The binder covered a surface of a response regulatory domain-containing protein made up of one helix, bearing both hydrophobic and acidic side chains, and the neighbouring loops, which contributed prolines and several charged residues. The binder itself was a 65-residue minibinder with an N-terminal loop and two helices.

Target sequence: MTEAALQDCRILIAEDEYLIATDLAEALTQDNAVILGPVPRVADALSLIESGTRIDLAVLDVNLCGDMAFPVADALAAQRIPFAFATGYDGWAIPARFANVPRLVKPFRPDRLRSALKSLLPPSR

Starting binder sequence: QNYGANYSREEQLKSAARMAERYSDRIIKGYRREVLGEGDEDEEEAEDNLTLYRLYLRYLRRLRQ

Modelled complex:
Amino acid sequence: MTEAALQDCRILIAEDEYLIATDLAEALTQDNAVILGPVPRVADALSLIESGTRIDLAVLDVNLCGDMAFPVADALAAQRIPFAFATGYDGWAIPARFANVPRLVKPFRPDRLRSALKSLLPPSR
Amino acid sequence: QNYGANYSREEQLKSAARMAERYSDRIIKGYRREVLGEGDEDEEEAEDNLTLYRLYLRYLRRLRQ
Repeated sequence: MTEAALQDCRILIAEDEYLIATDLAEALTQDNAVILGPVPRVADALSLIESGTRIDLAVLDVNLCGDMAFPVADALAAQRIPFAFATGYDGWAIPARFANVPRLVKPFRPDRLRSALKSLLPPSR
Repeated sequence: QNYGANYSREEQLKSAARMAERYSDRIIKGYRREVLGEGDEDEEEAEDNLTLYRLYLRYLRRLRQ
């Protein structure tokens, strides 16, 4: 029996590539997650974080339309929202303060993605 | 649900070109494996490349609609 660990989980997606963002959102929606965004830019992601809406998880591309997503990561950390970086093979350097943040390599295969995001949630009751 | 709401029409249309620019080597490897039956990459890398290639094709089909 497949556990619906991401059901009703509110997931922020920050990804500048429309096709990748929509594919990711569609995959997570099949698990009954609630998608916040997806949004392509640092400013859009910060606006969502600052809006007061509940965010349970985030997936952040490191490069958002030419801007590094690290201010978004700092904002999430300040609210204690767990998140992962989405990385390509382009080798962007991630600051040492995020050394413990999981890194998901694009492209996202659905089962690998679900496992990684599930591991960020608190233990299930 | 409209997952494209925060992407301008121009951003949506350019996504294939940006994806090709960023991931062209891996998309080509996916094509070679899927269509030509070629490749010497390991199974995990091969599956990642196939995923990118198929995603790229899906996007191109959307543009034609």

All structures and binding effects described here were computed, and none was measured experimentally. Each variant was made from, and compared with, the best design up to that point, called the reference. The starting binder was the first reference, and mutations always refer to binder positions.

## Variant 1: Y3F+T51W

With Y3F+T51W, predicted affinity increased greatly. In helix 2 of the binder, T51 had only grazed target F108 and R109, whereas W51 lay against target I20, F108, R109 and P110 and hydrogen-bonded to D23. An indole offers a broad nonpolar face and an NH donor, which plausibly suited this hydrophobic patch with an acidic edge. In the binder loop, F3 kept the tyrosine's contacts with target T22, A25, E26, I35 and P38 but lost its hydrogen bond to T29. The contacts pointed to W51 as the likelier contributor, although neither mutation was tested alone. Both were carried forward.

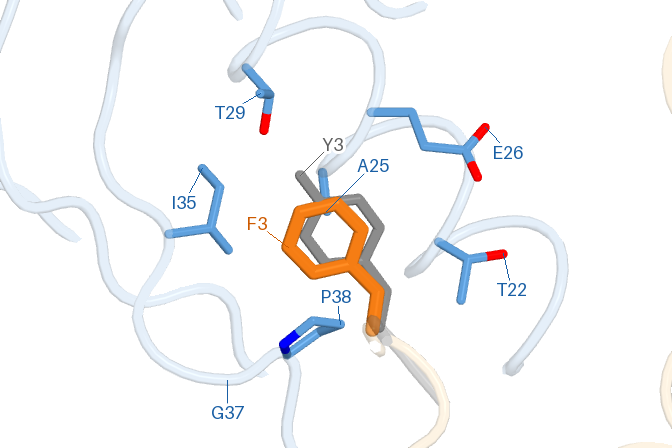
Y3F beside target T22, A25, E26, T29, I35 and P38, with the old side chain in gray, the new one in orange and target residues in blue. Only one of the repeated predictions is pictured each time, with dashes for its possible hydrogen bonds; the text follows the consensus of the predictions, so the two can differ.

## Variant 2: L55F

Predicted binding was weaker with L55F. In helix 2, L55 had touched target L19, I20 and D23. Phenylalanine kept the contacts with L19 and D23 but lost I20, and binder W51 lost its hydrogen bond to target D23. The larger, flat ring probably fitted less well than a branched aliphatic chain and disturbed the tryptophan one turn away. Leucine was retained.

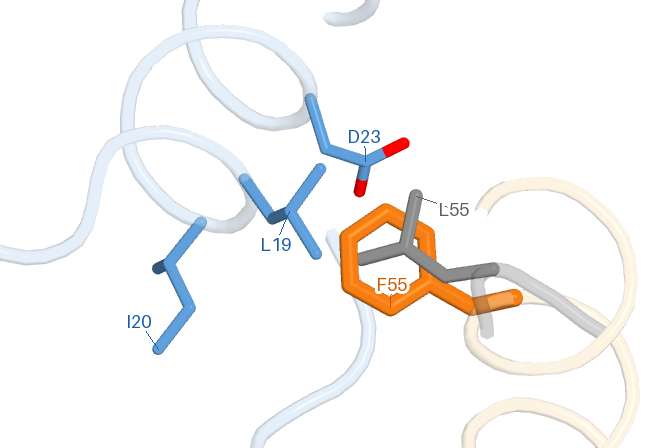
L55F with target L19, I20 and D23.

## Variant 3: Y7A

The Y7A variant was predicted to bind more weakly and was set aside. From the binder loop, Y7 had rested on target D16, Y18, P38 and P40 and hydrogen-bonded to the backbone of E15. Alanine reached only target Y18. Binder F3 also lost contact with target T22 and E26, and binder N6 lost its hydrogen bond to the target P38 backbone, suggesting that the tyrosine helped position the surrounding loop.

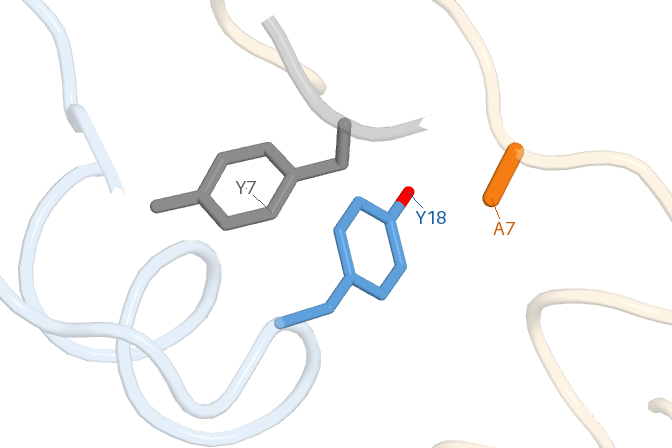
Y7A near target Y18, with the old binder laid onto the new pose.

## Variant 4: Q12L

Q12L was expected to hurt binding, so glutamine stayed. Both side chains at this helix 1 position touched target Y18, and the more hydrophobic leucine gained no new partner. Two hydrogen bonds disappeared elsewhere, one between the binder N6 backbone and target R41 and one between binder S15 and the target L19 backbone. The cost may therefore have been indirect.

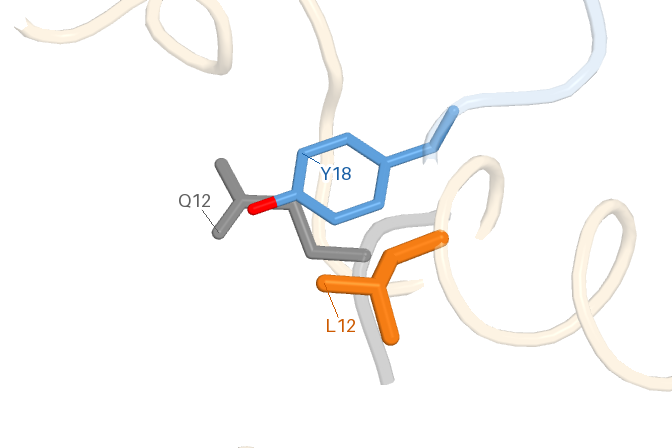
Q12L next to target Y18.

## Variant 5: Y7E

Predicted affinity decreased with Y7E. Of the tyrosine's target partners, glutamate kept only Y18, and the binder shifted on the surface. Binder F3 left target T22, A25 and E26 for D16, Y18 and A21. A carboxylate might be unwelcome near target E15 and D16, but uncharged alanine had also fared poorly, so loss of the tyrosine was the simpler explanation. The reference was unchanged.

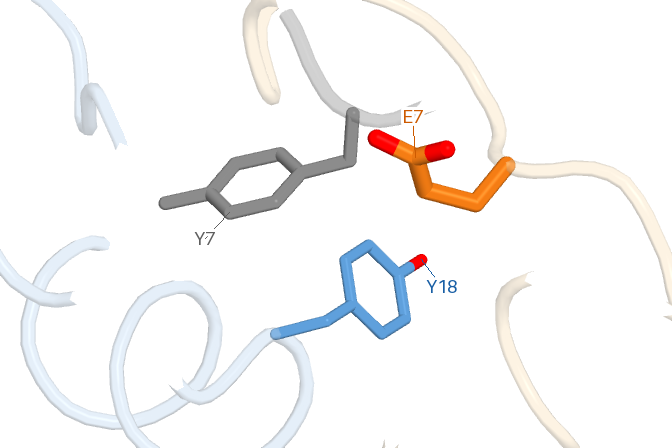
Y7E and target Y18, with the old binder superimposed on the new pose.

## Variant 6: Y7M

Y7M gave weaker predicted binding and was not kept. Methionine touched only target Y18, while binder F3 again left target T22, A25 and E26, this time for D16, Y18 and P40. Small, acidic and flexible hydrophobic replacements had all lost the same contacts at position 7. The site apparently favored an aromatic ring against the target prolines together with a hydrogen bond to the backbone, although these two features were not separated.

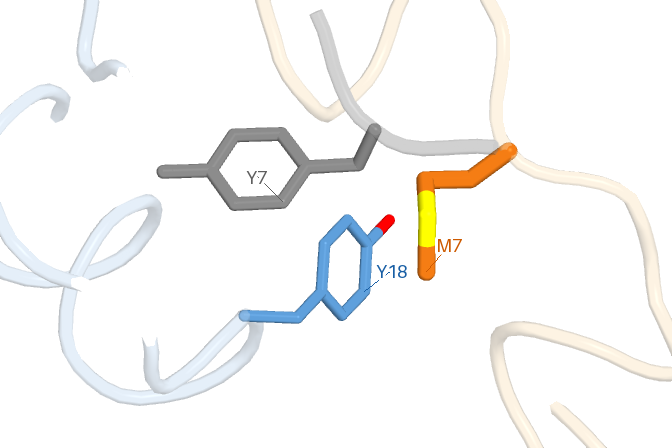
Y7M and target Y18, with the old binder overlaid on the new pose.

## Variant 7: A16S

A16S was expected to help binding and entered the reference. In helix 1, A16 had scarcely reached target L19, whereas the slightly larger serine sat against it. Binder W51 gained contact with target P107, as did binder R62 with target Y18. Meanwhile, binder S15 lost its packing against target Y18 and L19 and its hydrogen bond to the L19 backbone. These mixed changes suggested a small resettling of the interface but offered no clear cause for the gain.

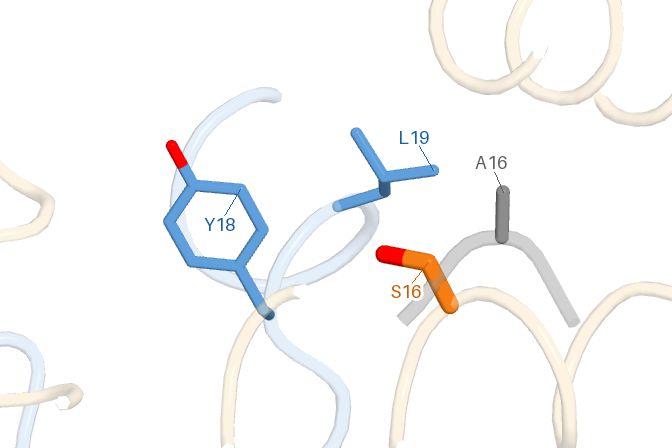
A16S with target Y18 and L19.

## Variant 8: N6E+E47Q

N6E+E47Q left predicted affinity about the same. In the binder loop, E6 kept contact with target V39 and bonded to target R41 through its own backbone, but it lost the asparagine's hydrogen bond to the target P38 backbone and brought a negative charge near target D44. In helix 2, Q47 touched target R109 as glutamate had, and elsewhere binder R18 gained a salt bridge to target D16. The effects may have been small or may have offset one another. Neither mutation was kept.

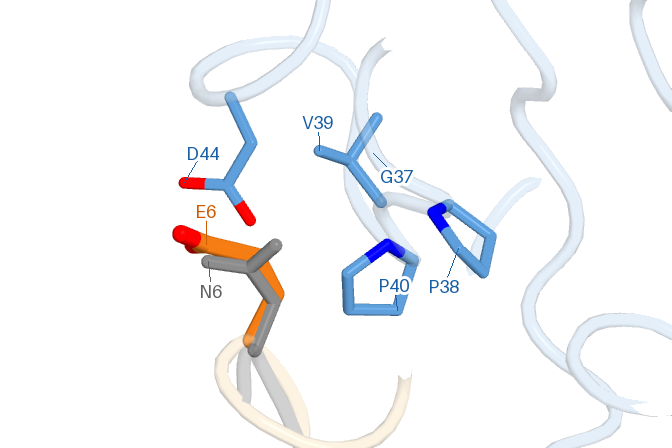
N6E beside target G37, P38, V39, P40 and D44.

## Variant 9: N6I+S15W

The N6I+S15W variant was predicted to bind much more weakly and was discarded. Binder I6 touched target V39, P40 and D44 but could not reproduce the side-chain hydrogen bond to the P38 backbone. In helix 1, S15 had hydrogen-bonded to the target Y18 backbone, whereas W15 leaned on target L19 instead. The P38 bond had also been lost in variant 8 without an evident penalty, so bulk at position 15 was a reasonable suspect, but the pairing left the cause unresolved.

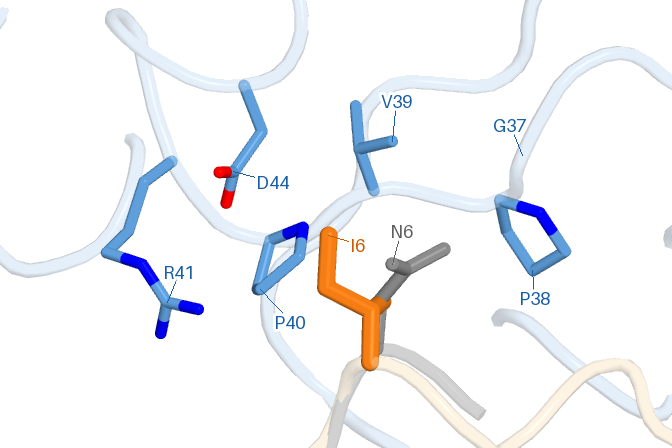
N6I with target G37, P38, V39, P40, R41 and D44.

## Variant 10: D48I

D48I increased predicted affinity and was carried forward. In helix 2, D48 had formed salt bridges with target R109 and R112, whereas isoleucine made nonpolar contact with target P107 and R109. Binder E44 also lost its salt bridges to both arginines. Exposed ion pairs often contribute little because water competes for the charges, so covering the proline and the aliphatic part of an arginine may have been worth more.

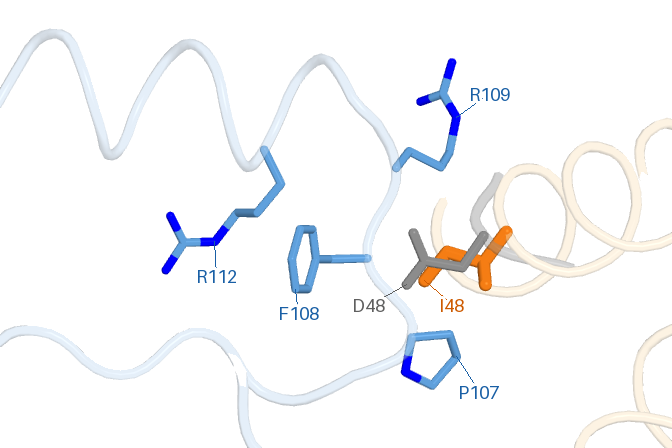
D48I with target P107, F108, R109 and R112.

## Variant 11: R62L

Predicted binding was stronger with R62L, which joined the reference. Near the end of helix 2, both arginine and leucine lay against target Y18, so the contacts alone did not explain the difference. One possibility was that leucine covered the aromatic ring without the cost of restraining a long, charged side chain.

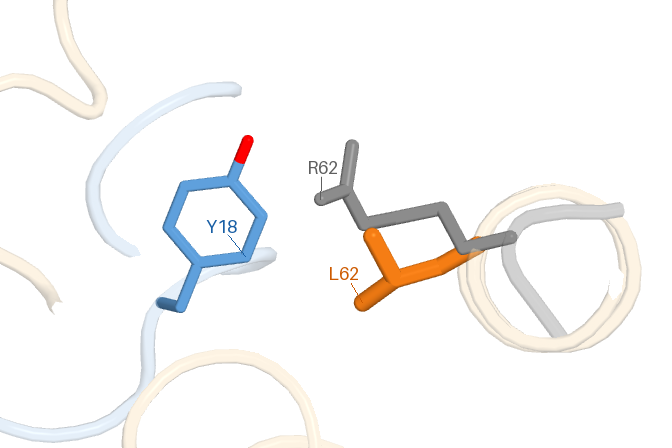
R62L next to target Y18.

## Variant 12: R58Q

R58Q made little difference to predicted binding. From helix 2, R58 had touched target L19, hydrogen-bonded to T22 and formed salt bridges with D23 and E26. Glutamine preserved only the L19 contact. The polar network therefore seemed to add little net stability, perhaps because forming it required stripping water from the charged groups. Arginine remained in the reference.

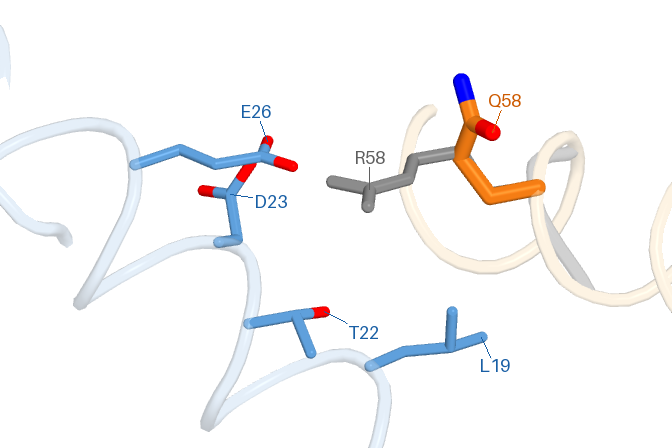
R58Q with target L19, T22, D23 and E26.

## Variant 13: E47W+I48W

With E47W+I48W, predicted affinity decreased sharply. In helix 2, W47 gave up the glutamate's salt bridge to target R109 and spread over target P107 to P110, while W48 reached target Y89 and K106 in addition to P107. However, binder Y23 and R26 both lost contact with target P107. The two large rings may have crowded helix 1 away from this loop, outweighing their own added contacts. Their separate effects were unknown, and neither was kept.

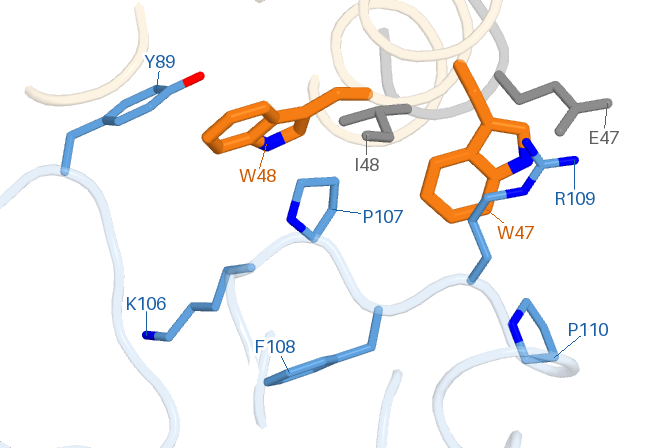
E47W+I48W among target Y89, K106, P107, F108, R109 and P110.

## Variant 14: R22P+L62Q

R22P+L62Q was expected to hurt binding severely and was rejected. In the reference, binder R22 had formed a salt bridge with target E17 while lying near the like-charged target K106, and binder L62 had rested on target Y18. The variant could not be placed reliably on the target, so its contacts were unknown. Proline lacks a backbone NH and may have disrupted helix 1, while glutamine made position 62 more polar, but the loss could not be assigned to either alone.

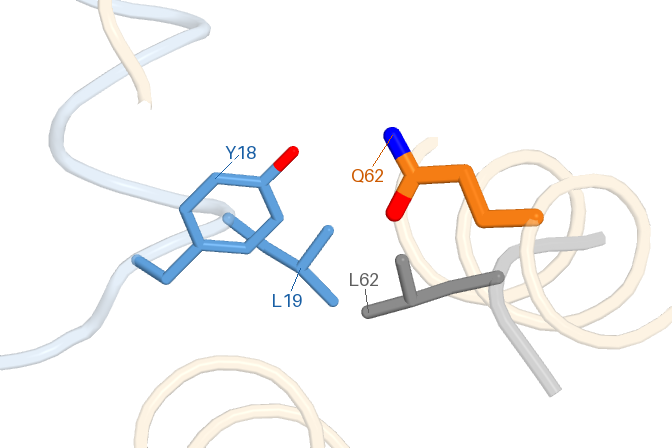
L62Q with target Y18 and L19.

## Variant 15: E47D

Predicted affinity was essentially unchanged by E47D. Aspartate at this helix 2 position kept both the contact and the salt bridge with target R109. The flexible arginine presumably accommodated an acid shorter by one methylene group. The reference kept glutamate.

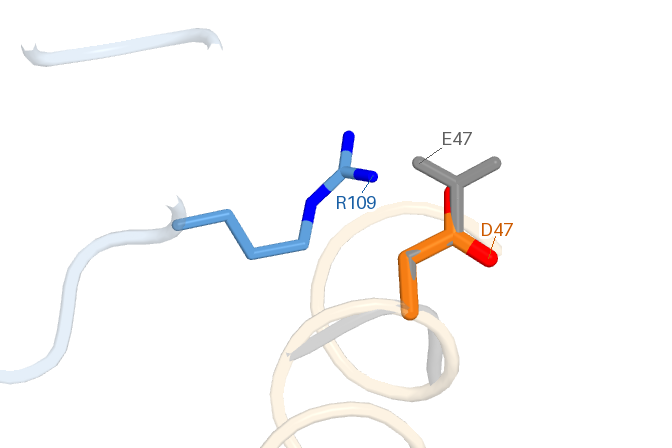
E47D next to target R109.

## Variant 16: E11S

The E11S variant was predicted to bind about as tightly as the reference and was not adopted. In helix 1, E11 had formed a salt bridge with target R41, whereas serine made no consistent contact with the target. The bridge between binder E47 and target R109 was also lost, suggesting that neither ion pair contributed much.

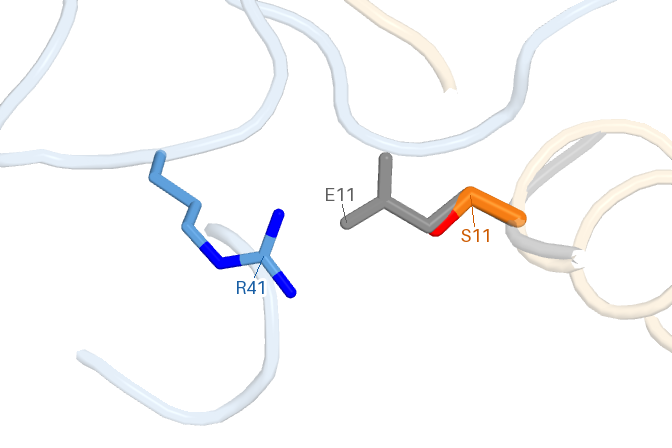
E11S near target R41.

## Variant 17: N6R

N6R was expected neither to help nor to hurt appreciably. Arginine in the binder loop kept the contact with target V39 but lost the hydrogen bond to the target P38 backbone. Together with variant 8, this suggested that the bond was dispensable and that the position tolerated long side chains of either charge. Asparagine was retained.

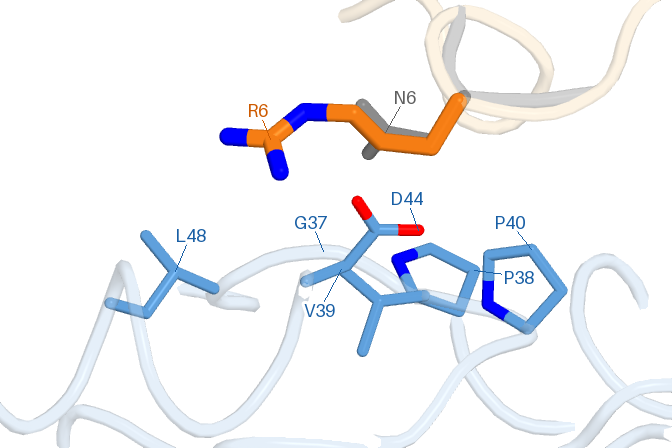
N6R with target G37, P38, V39, P40, D44 and L48.

## Final design and preferences of the target

The best design overall was variant 11, which carried Y3F+A16S+D48I+T51W+R62L. It was predicted to bind far more tightly than the starting binder, and its interface was modelled with confidence.

Final binder sequence: QNFGANYSREEQLKSSARMAERYSDRIIKGYRREVLGEGDEDEEEAEINLWLYRLYLRYLRLLRQ

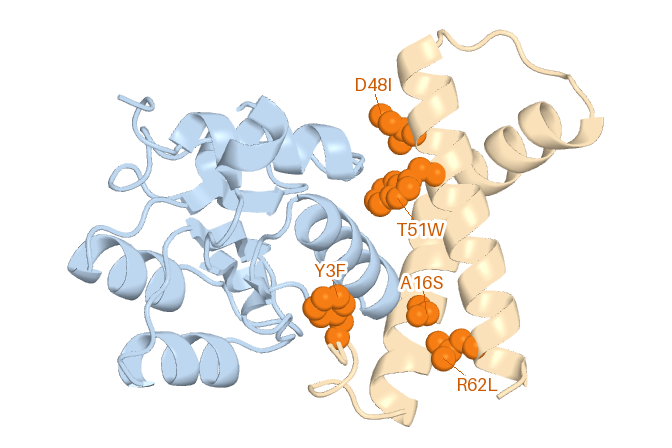
The whole final complex, with the target in pale blue, the binder in pale orange and the side chains that differ from the start as orange spheres.

The predictions favored aromatic anchors in two parts of the binder. In the loop, tyrosine at position 7 lay against target Y18, P38 and P40 and bonded to the E15 backbone, accompanied by binder F3 against the target helix. In helix 2, tryptophan at position 51, introduced together with F3, spanned target I20 and F108 to P110 and bonded to D23. Around these anchors, medium-sized aliphatic side chains were preferred: isoleucine at 48 against target P107, leucine at 55 against target I20 and leucine at 62 against target Y18. In helix 1, polar residues fared well, with glutamine preferred to leucine at 12 and serine to alanine at 16. The salt bridges from binder positions 11 and 58 and the hydrogen bond from position 6 appeared optional.

The predictions argued against replacing binder Y7 or enlarging L55 to phenylalanine. On the less direct evidence of paired mutations, they also disfavored tryptophan at 15 with isoleucine at 6, adjacent tryptophans at 47 and 48, and proline at 22 with glutamine at 62. Overall, they favored nonpolar contacts of well-matched size over added bulk or the preservation of every salt bridge.